# Tuning a minibinder against an AraC effector-binding domain

A phenylalanine sits among glycines and alanines on a helix of our target, an AraC effector-binding domain-containing protein from an unclassified Treponema. Here a 68-residue minibinder facing that helix changes step by step, with each variant compared with the best so far, the working design. All structures and binding outcomes are computed predictions, not measurements.

Target: MKPFEISEAEFPEETVLSIRTKDSLGAIGKHIGGLFAMAASKGLKPAGPVFAVYYEKPVNPSSVDYSIYLPVEGNAEELDKHEDFGGEHCLKLRVKGSYSRFTEAYAALEAEFAKRKLEMAGPPREVYVRGPIFGFLTFIPTMITDIYFPIKG

Starting binder: LTERERRVGDVLSRTMKEYKGPFRSVDEFIRYVRENYPELSEEDYELPRRVAELLGVEGLNEFRYLVR

In silico complex, binder last:
């Protein structure tokens, strides 16, 4: 397995539609689909990739406390604000490929936090980046997920 | 989230687990939904169509990577 690249990054403030739930991880697609349906119902345009905030480690993947957020164009006063983790800086890790690599990715971020003697400012965020595939040849769709661990400053 | 919005999320999620190939167009997706969810009313097909249009065919096919 190739090692993960970890960098420092800021998590931006965004206007979002949101759902907070305690549900299986397997239901996440249903909840994401619901947010896109809500955006369509309200005539709102998505403004960025969907992200999730996990408030607990998924020890029991059939019942996990998490929120799903869809950034949208619009007035923040009329929409749920995304919950900010309070910290200004994060360690960011980009995962290319399937969700099977996420356990190793989280372990890598935890190890880097321990190595740098950093503390978590809040729960991790998973940003489901679906960047366009560019080139004159069509490539197999590539999953890209950015995982952010907020740093207590 | 309304019940209609939850239902669309369910339809989209199930469709991406059931349909094994990529959709070539939004119309192909809607045809699949009509054929496989005949219990929906014509008004109920409007919202899945609008979602697919927001995503586009590329976004629609990439959605399966968000479904677990």
């Amino acid at each position: 397995m190739k090692p993960f690249e970890i960098s420092e990054a800021e998590f931006p403030e965004e206007t979002v539609l949101s759902i907070r739930t305690k549900d299986s991880l397997g239901a996440i697609g249903k909840h994401i689909g619901g947010l896109f349906a809500m955006a369509a119902s309200k005539g709102l345009k998505p403004a960025g990739p969907v992200f999730a905030v996990y408030y607990e480690k998924p020890v029991n993947p059939s019942s996990v406390d998490y929120s799903i957020y869809l950034p949208v164009e619009g007035n923040a006063e009329e929409l749920d604000k995304h919950e900010d983790f309070g910290g200004e800086h994060c360690l960011k890790l980009r995962v290319k490929g399937s969700y099977s690599r996420f356990t190793e990715a989280y372990a890598a971020l935890e190890a880097e936090f321990a190595k740098r003697k950093l503390e978590m400012a809040g729960p991790p965020r998973e940003v489901y980046v679906r960047g366009p595939i560019f080139g004159f040849l069509t490539f197999i769709p590539t999953m890209i997920t950015d995982i952010y661990f907020p740093i207590k400053g | 989230l309304t019940e209609r919005e939850r239902r669309v999320g369910d339809v989209l999620s199930r469709t991406m687990k059931e349909y094994k190939g990529p959709f070539r167009s939004v119309d192909e997706f809607i045809r699949y939904v009509r054929e496989n969810y005949p219990e929906l009313s014509e008004e109920d097909y409007e919202l899945p169509r609008r979602v697919a249009e927001l995503l586009g065919v590329e976004g629609l096919n990439e959605f399966r990577y968000l479904v677990r």

Binder helix 1 starts out along the target from K30 to S41. Helix 3 covers target F36, A37 and A40, while helix 4 reaches target I32, G33, Y128 and R130.

## Step 1: L54M and Y65M

How do L54M and Y65M look for binding? Promising: predicted binding improves, and both join the working design.

On binder helix 3, M54 keeps leucine's contacts with target A39, A40 and P46 and adds F36, plausibly because methionine is longer and more flexible. On helix 4, Y65M gives up target Y99, P141 and M143. Binder S13 and K17 also gain hydrogen bonds to the target backbone. Neither mutation can take sole credit.

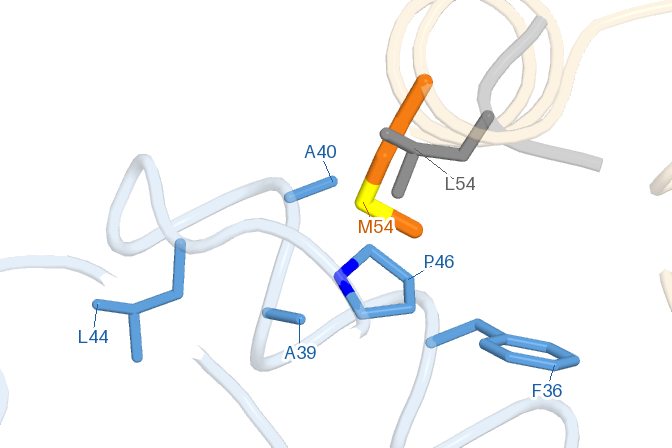
L54M beside F36, A39, A40 and P46, with the old side chain gray, the new one orange and target residues blue. Here and below, any dashes link polar atoms that lie close in one sampled model; the text follows the consensus of the predictions, so the two can differ.

## Step 2: E5F

What's the predicted binding outcome of E5F? An improvement, so F5 is carried forward.

Glutamate on binder helix 1 rests against target A37 and M38 and hydrogen-bonds to S41. Phenylalanine loses that bond but lies against all three. This largely nonpolar patch probably suits a hydrophobic ring better than a charge, which is costly to pull out of water.

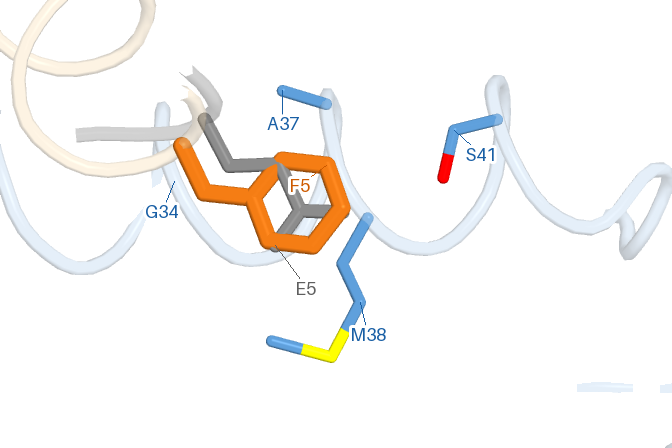
E5F beside target G34, A37, M38 and S41.

## Step 3: R50Y, E58R and E62R

Any binding penalty from R50Y, E58R and E62R? Yes, a large predicted one, so none is kept.

In the working design, binder R50 hydrogen-bonds to the backbone of target A40, binder E62 touches target R130, and binder E58 has no lasting partner. The variant cannot be placed reliably. Losing the backbone bond and setting arginine against arginine are both plausible causes.

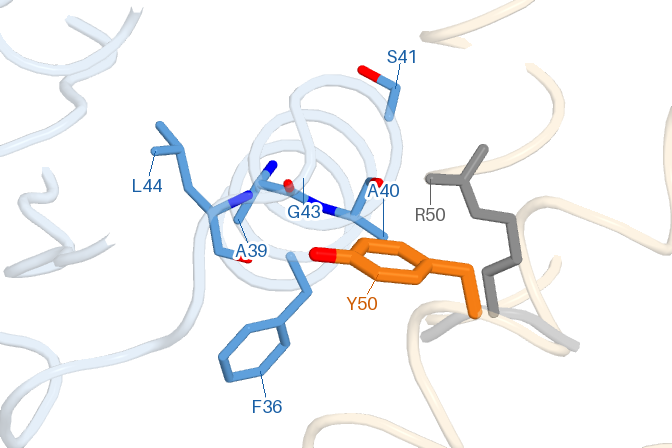
R50Y overlaid on the earlier pose, near target A39, A40 and S41.

## Step 4: F5L and R50Y

Would the F5L, R50Y variant bind less well than the working design? Yes, far less well by prediction, and it is set aside.

Its position on the target is uncertain. Leucine offers target A37, M38 and S41 less surface, and tyrosine may not reproduce arginine's bond to target A40. R50Y again accompanies a setback, though not on its own.

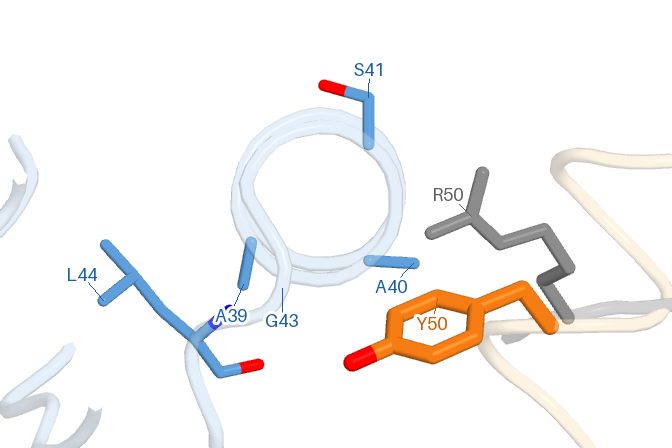
R50Y overlaid on the earlier pose, near target A40, G43 and L44.

## Step 5: L47Y and L55M

Does the L47Y, L55M variant lose affinity? Yes, predicted affinity falls sharply, so both leucines stay.

On binder helix 3, L47 meets target A37 and S41, and L55 meets target F36. No dependable arrangement emerges for their replacements. Both remain fairly hydrophobic, which suggests that shape matters at one or both positions.

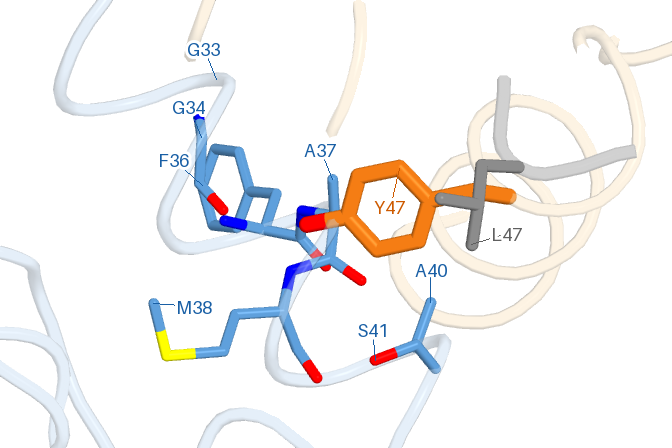
L47Y overlaid on the earlier pose, near target A37, A40 and S41.

## Step 6: L55Q and E62K

Would L55Q and E62K compromise the binder's hold? Yes, they are expected to weaken it severely, and both are dropped.

The new contacts are unresolved, but the old ones suggest why. Glutamine puts a polar amide where leucine met target F36, and lysine brings a positive charge toward target R130.

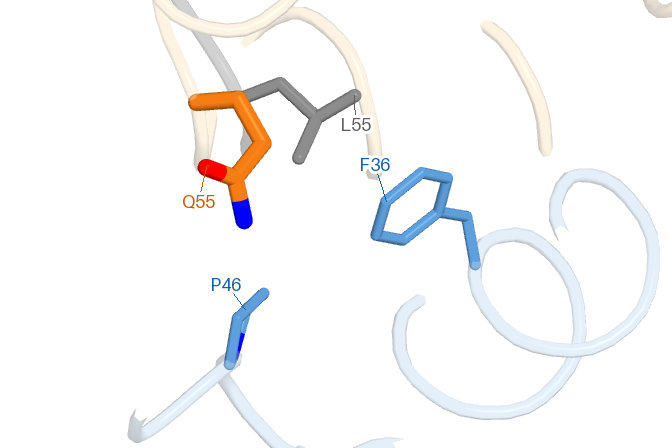
L55Q overlaid on the earlier pose, near target F36 and P46.

## Step 7: R6E

How does R6E look for binding? Unremarkable, with predicted binding about the same, so the working design keeps R6.

Arginine and glutamate alike only graze target K30 from binder helix 1. The position is probably too peripheral for a charge reversal to count.

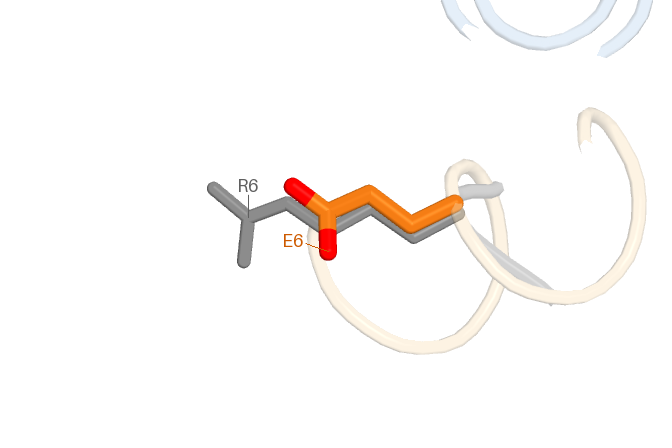
R6E, with no target residue close enough to draw.

## Step 8: F5L, M54T and E62R

What's the binding outcome of F5L, M54T and E62R? A large predicted reduction, and the variant is discarded.

Binder L5 keeps target A37 and M38 but loses S41. The short T54 only brushes target K45 and P46, abandoning F36, A39 and A40, while binder R62 leaves target R130. Binder V51 and L66 also lose target A37 and Y128, respectively. The cost may well be spread across this thinner interface.

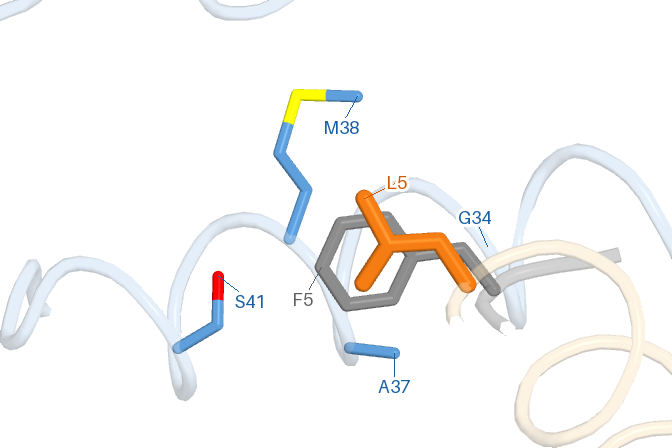
F5L beside target G34, A37, M38 and S41.

## Step 9: F5Y and K17F

Any binding penalty from F5Y and K17F? Yes, a penalty is predicted, so neither stays.

Binder Y5 preserves the ring's contacts and adds a hydrogen bond to target S41. Further along helix 1, F17 cannot make lysine's bond to the backbone of target G26, and binder L66 parts from target I32. A new hydrogen bond does not guarantee a net gain.

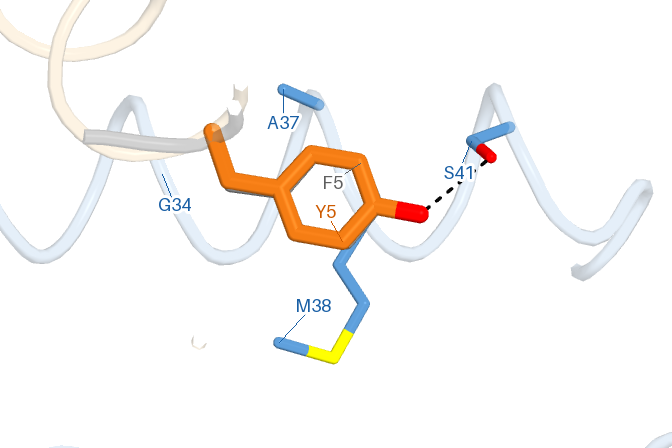
F5Y beside target G34, A37, M38 and S41.

## Step 10: L55A

Would the L55A variant bind less well? Yes, it is predicted to bind far less well, and L55 remains.

This mutation alone leaves the binder without a reliable placement. Alanine's methyl group is probably too short to cover target F36 as leucine does, pointing to that contact as an anchor.

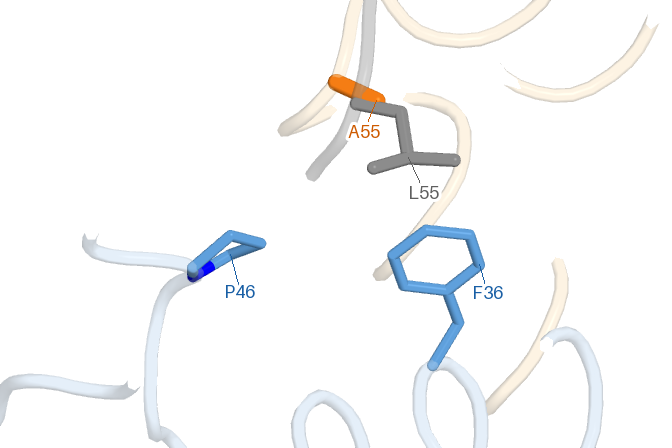
L55A overlaid on the earlier pose, near target F36 and P46.

## Step 11: F5Y and G9L

Does the F5Y, G9L variant lose affinity? Yes, computed affinity drops steeply, and the pair is rejected.

Binder G9 skims target G29, K30, G33 and G34, where the helices seem to leave little room for a side chain. The variant has no clear fit. Since Y5 still met its target patch in step 9, crowding by leucine is the likelier cause, though it is not tested alone.

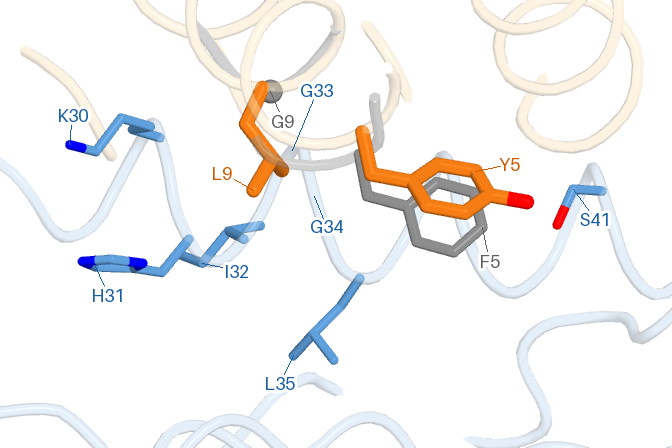
F5Y and G9L overlaid on the earlier pose, near target K30, G33, G34 and S41.

## Step 12: R50S and F63V

Would R50S and F63V loosen the binder's hold? Yes, greatly in the prediction, so the working design stands.

Both side chains shrink, and the binder's placement becomes doubtful. Serine probably cannot reach the backbone of target A40, and valine on helix 4 may not span target I32, G33 and F36 as the ring does.

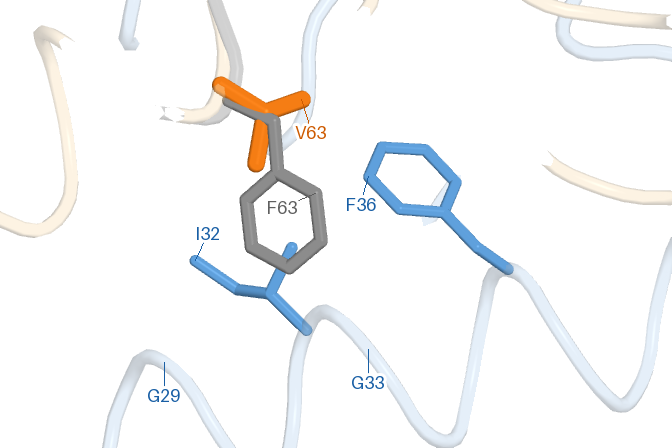
F63V overlaid on the earlier pose, near target I32, G33 and F36.

## Step 13: S13W, M54L and L55V

How do S13W, M54L and L55V look for binding? Poor: modelled binding deteriorates badly, and none is adopted.

The new contacts cannot be trusted. Tryptophan may be too bulky where binder S13 meets target G29 and K30, while M54L and L55V could both uncover target F36. The starting design accommodated L54, so that reversal seems an unlikely sole cause.

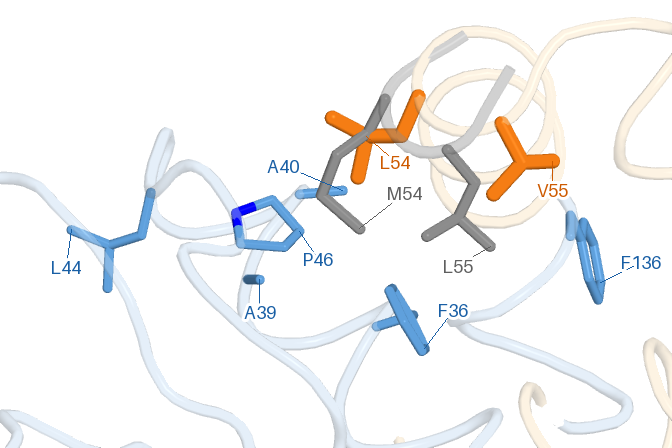
M54L and L55V beside target F36, A39, A40 and P46.

## Step 14: F5W, E62D and L66A

What's the binding outcome of F5W, E62D and L66A? A steep predicted reduction, so all are left behind.

No convincing complex forms. Tryptophan may overfill the patch at target A37 and M38, aspartate has less reach toward target R130, and alanine removes most of the side chain that met target I32 and Y128.

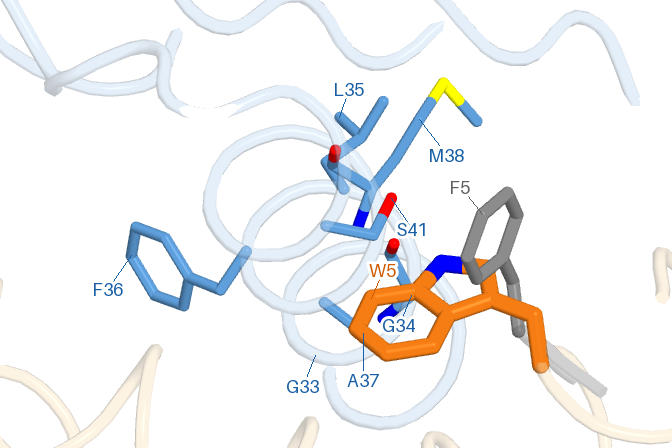
F5W overlaid on the earlier pose, near target A37, M38 and S41.

## Step 15: L47K and M54Y

Any binding penalty from L47K and M54Y? Yes, a heavy one is computed, and neither is retained.

With the binder's position unsettled, we can only infer why. Lysine brings charge to the contact with target A37 and S41, and a rigid tyrosine may not fit between target F36 and P46 as methionine does.

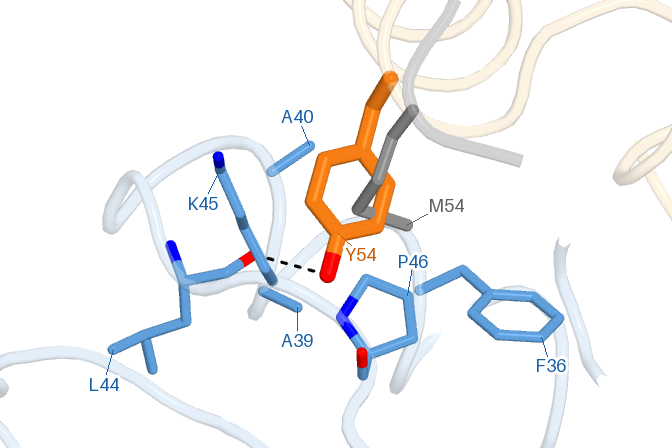
M54Y beside target F36, A39, A40 and P46.

## Step 16: F5W, E62Y and F63V

Would the F5W, E62Y, F63V variant bind less well? Yes, much weaker binding is expected, and the working design is unchanged.

Larger side chains now stand where the binder met target M38 and R130, and a smaller one where it covered target I32, G33 and F36. The variant docks too uncertainly to separate these effects.

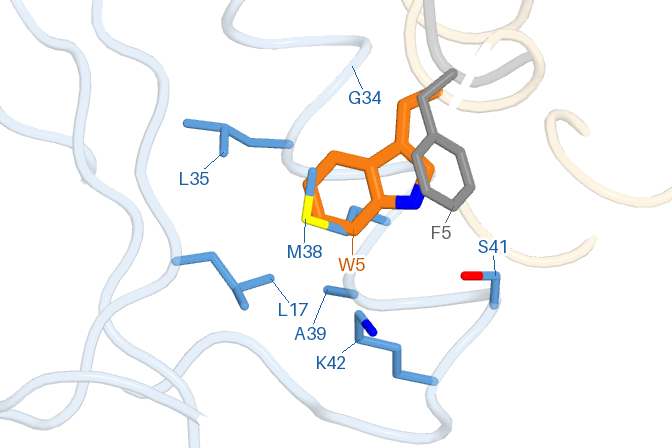
F5W overlaid on the earlier pose, near target M38, S41 and K42.

## Step 17: R6E, K17R and P48L

Does the R6E, K17R, P48L variant lose affinity? No, it gains predicted affinity, and all three enter the working design.

The contacts do not explain this. Binder E6 only grazes target K30, binder R17 loses the hydrogen bond to target G26, and binder S13 no longer rests against K30. Position 48 has no lasting target contact before or after. Replacing proline might steady helix 3, but only R6E has been tried alone, with no real effect.

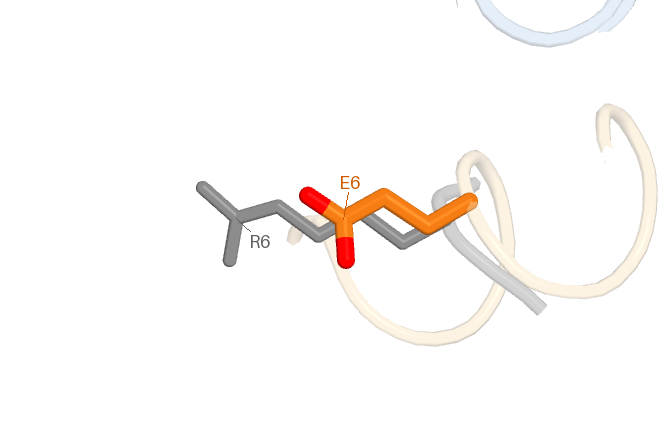
R6E, with no target residue near enough to show.

## Step 18: F63Q

Would F63Q compromise the binder's hold? Yes, the predicted hold weakens, so F63 stays.

Glutamine leaves target I32, G33 and F36 for I133 and F134, hydrogen-bonding to the I133 backbone. The binder shifts: its S13, M16 and L55 meet target F134, while its R50 loses target A40. The ring apparently helps keep the binder seated along the target helix.

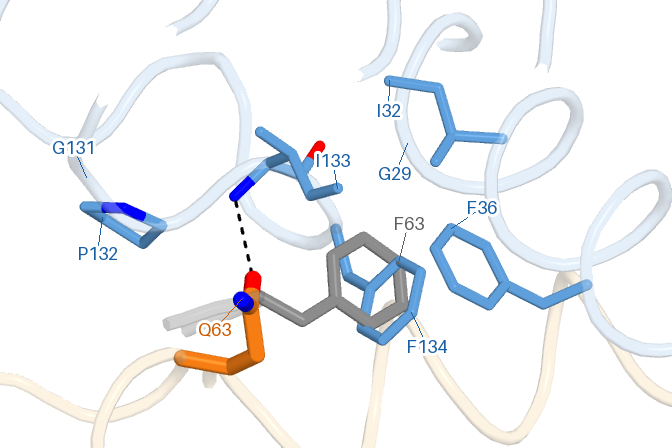
F63Q beside target I32, F36, I133 and F134.

## The resulting design

The best design comes from step 17 and carries E5F, R6E, K17R, P48L, L54M and Y65M. It is predicted to bind far better than the start, with a confidently modelled interface.

Final binder: LTERFERVGDVLSRTMREYKGPFRSVDEFIRYVRENYPELSEEDYELLRRVAEMLGVEGLNEFRMLVR

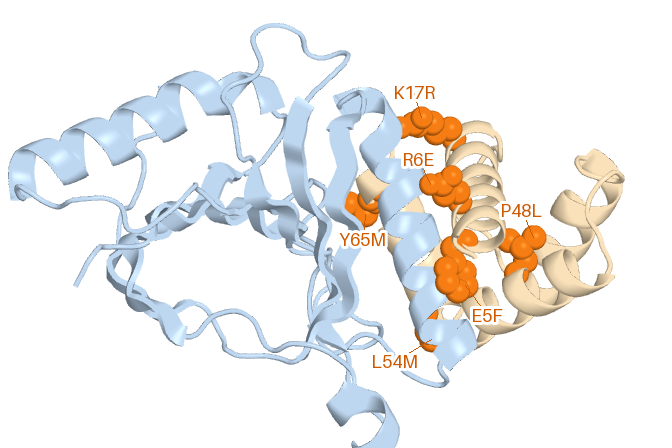
The final complex, with the target pale blue, the binder pale orange and side chains that differ from the start as orange spheres.

## What this target wants

The predictions favor hydrophobic cover around target F36, supplied by binder V51, M54, L55 and F63. Single mutations support leucine over alanine at binder position 55 and phenylalanine over glutamine at 63. At position 5, phenylalanine beats glutamate against target A37, M38 and S41.

Combined mutations give less direct support for a flexible methionine at binder position 54, leucines at 47 and 66, and arginine at 50 to reach the backbone of target A40. They also favor small residues at 9 and 13, facing the target's glycine-rich stretch.

The predictions argue against shrinking the side chains around target F36 or making them polar, and more tentatively against positive charge at binder position 62, near target R130.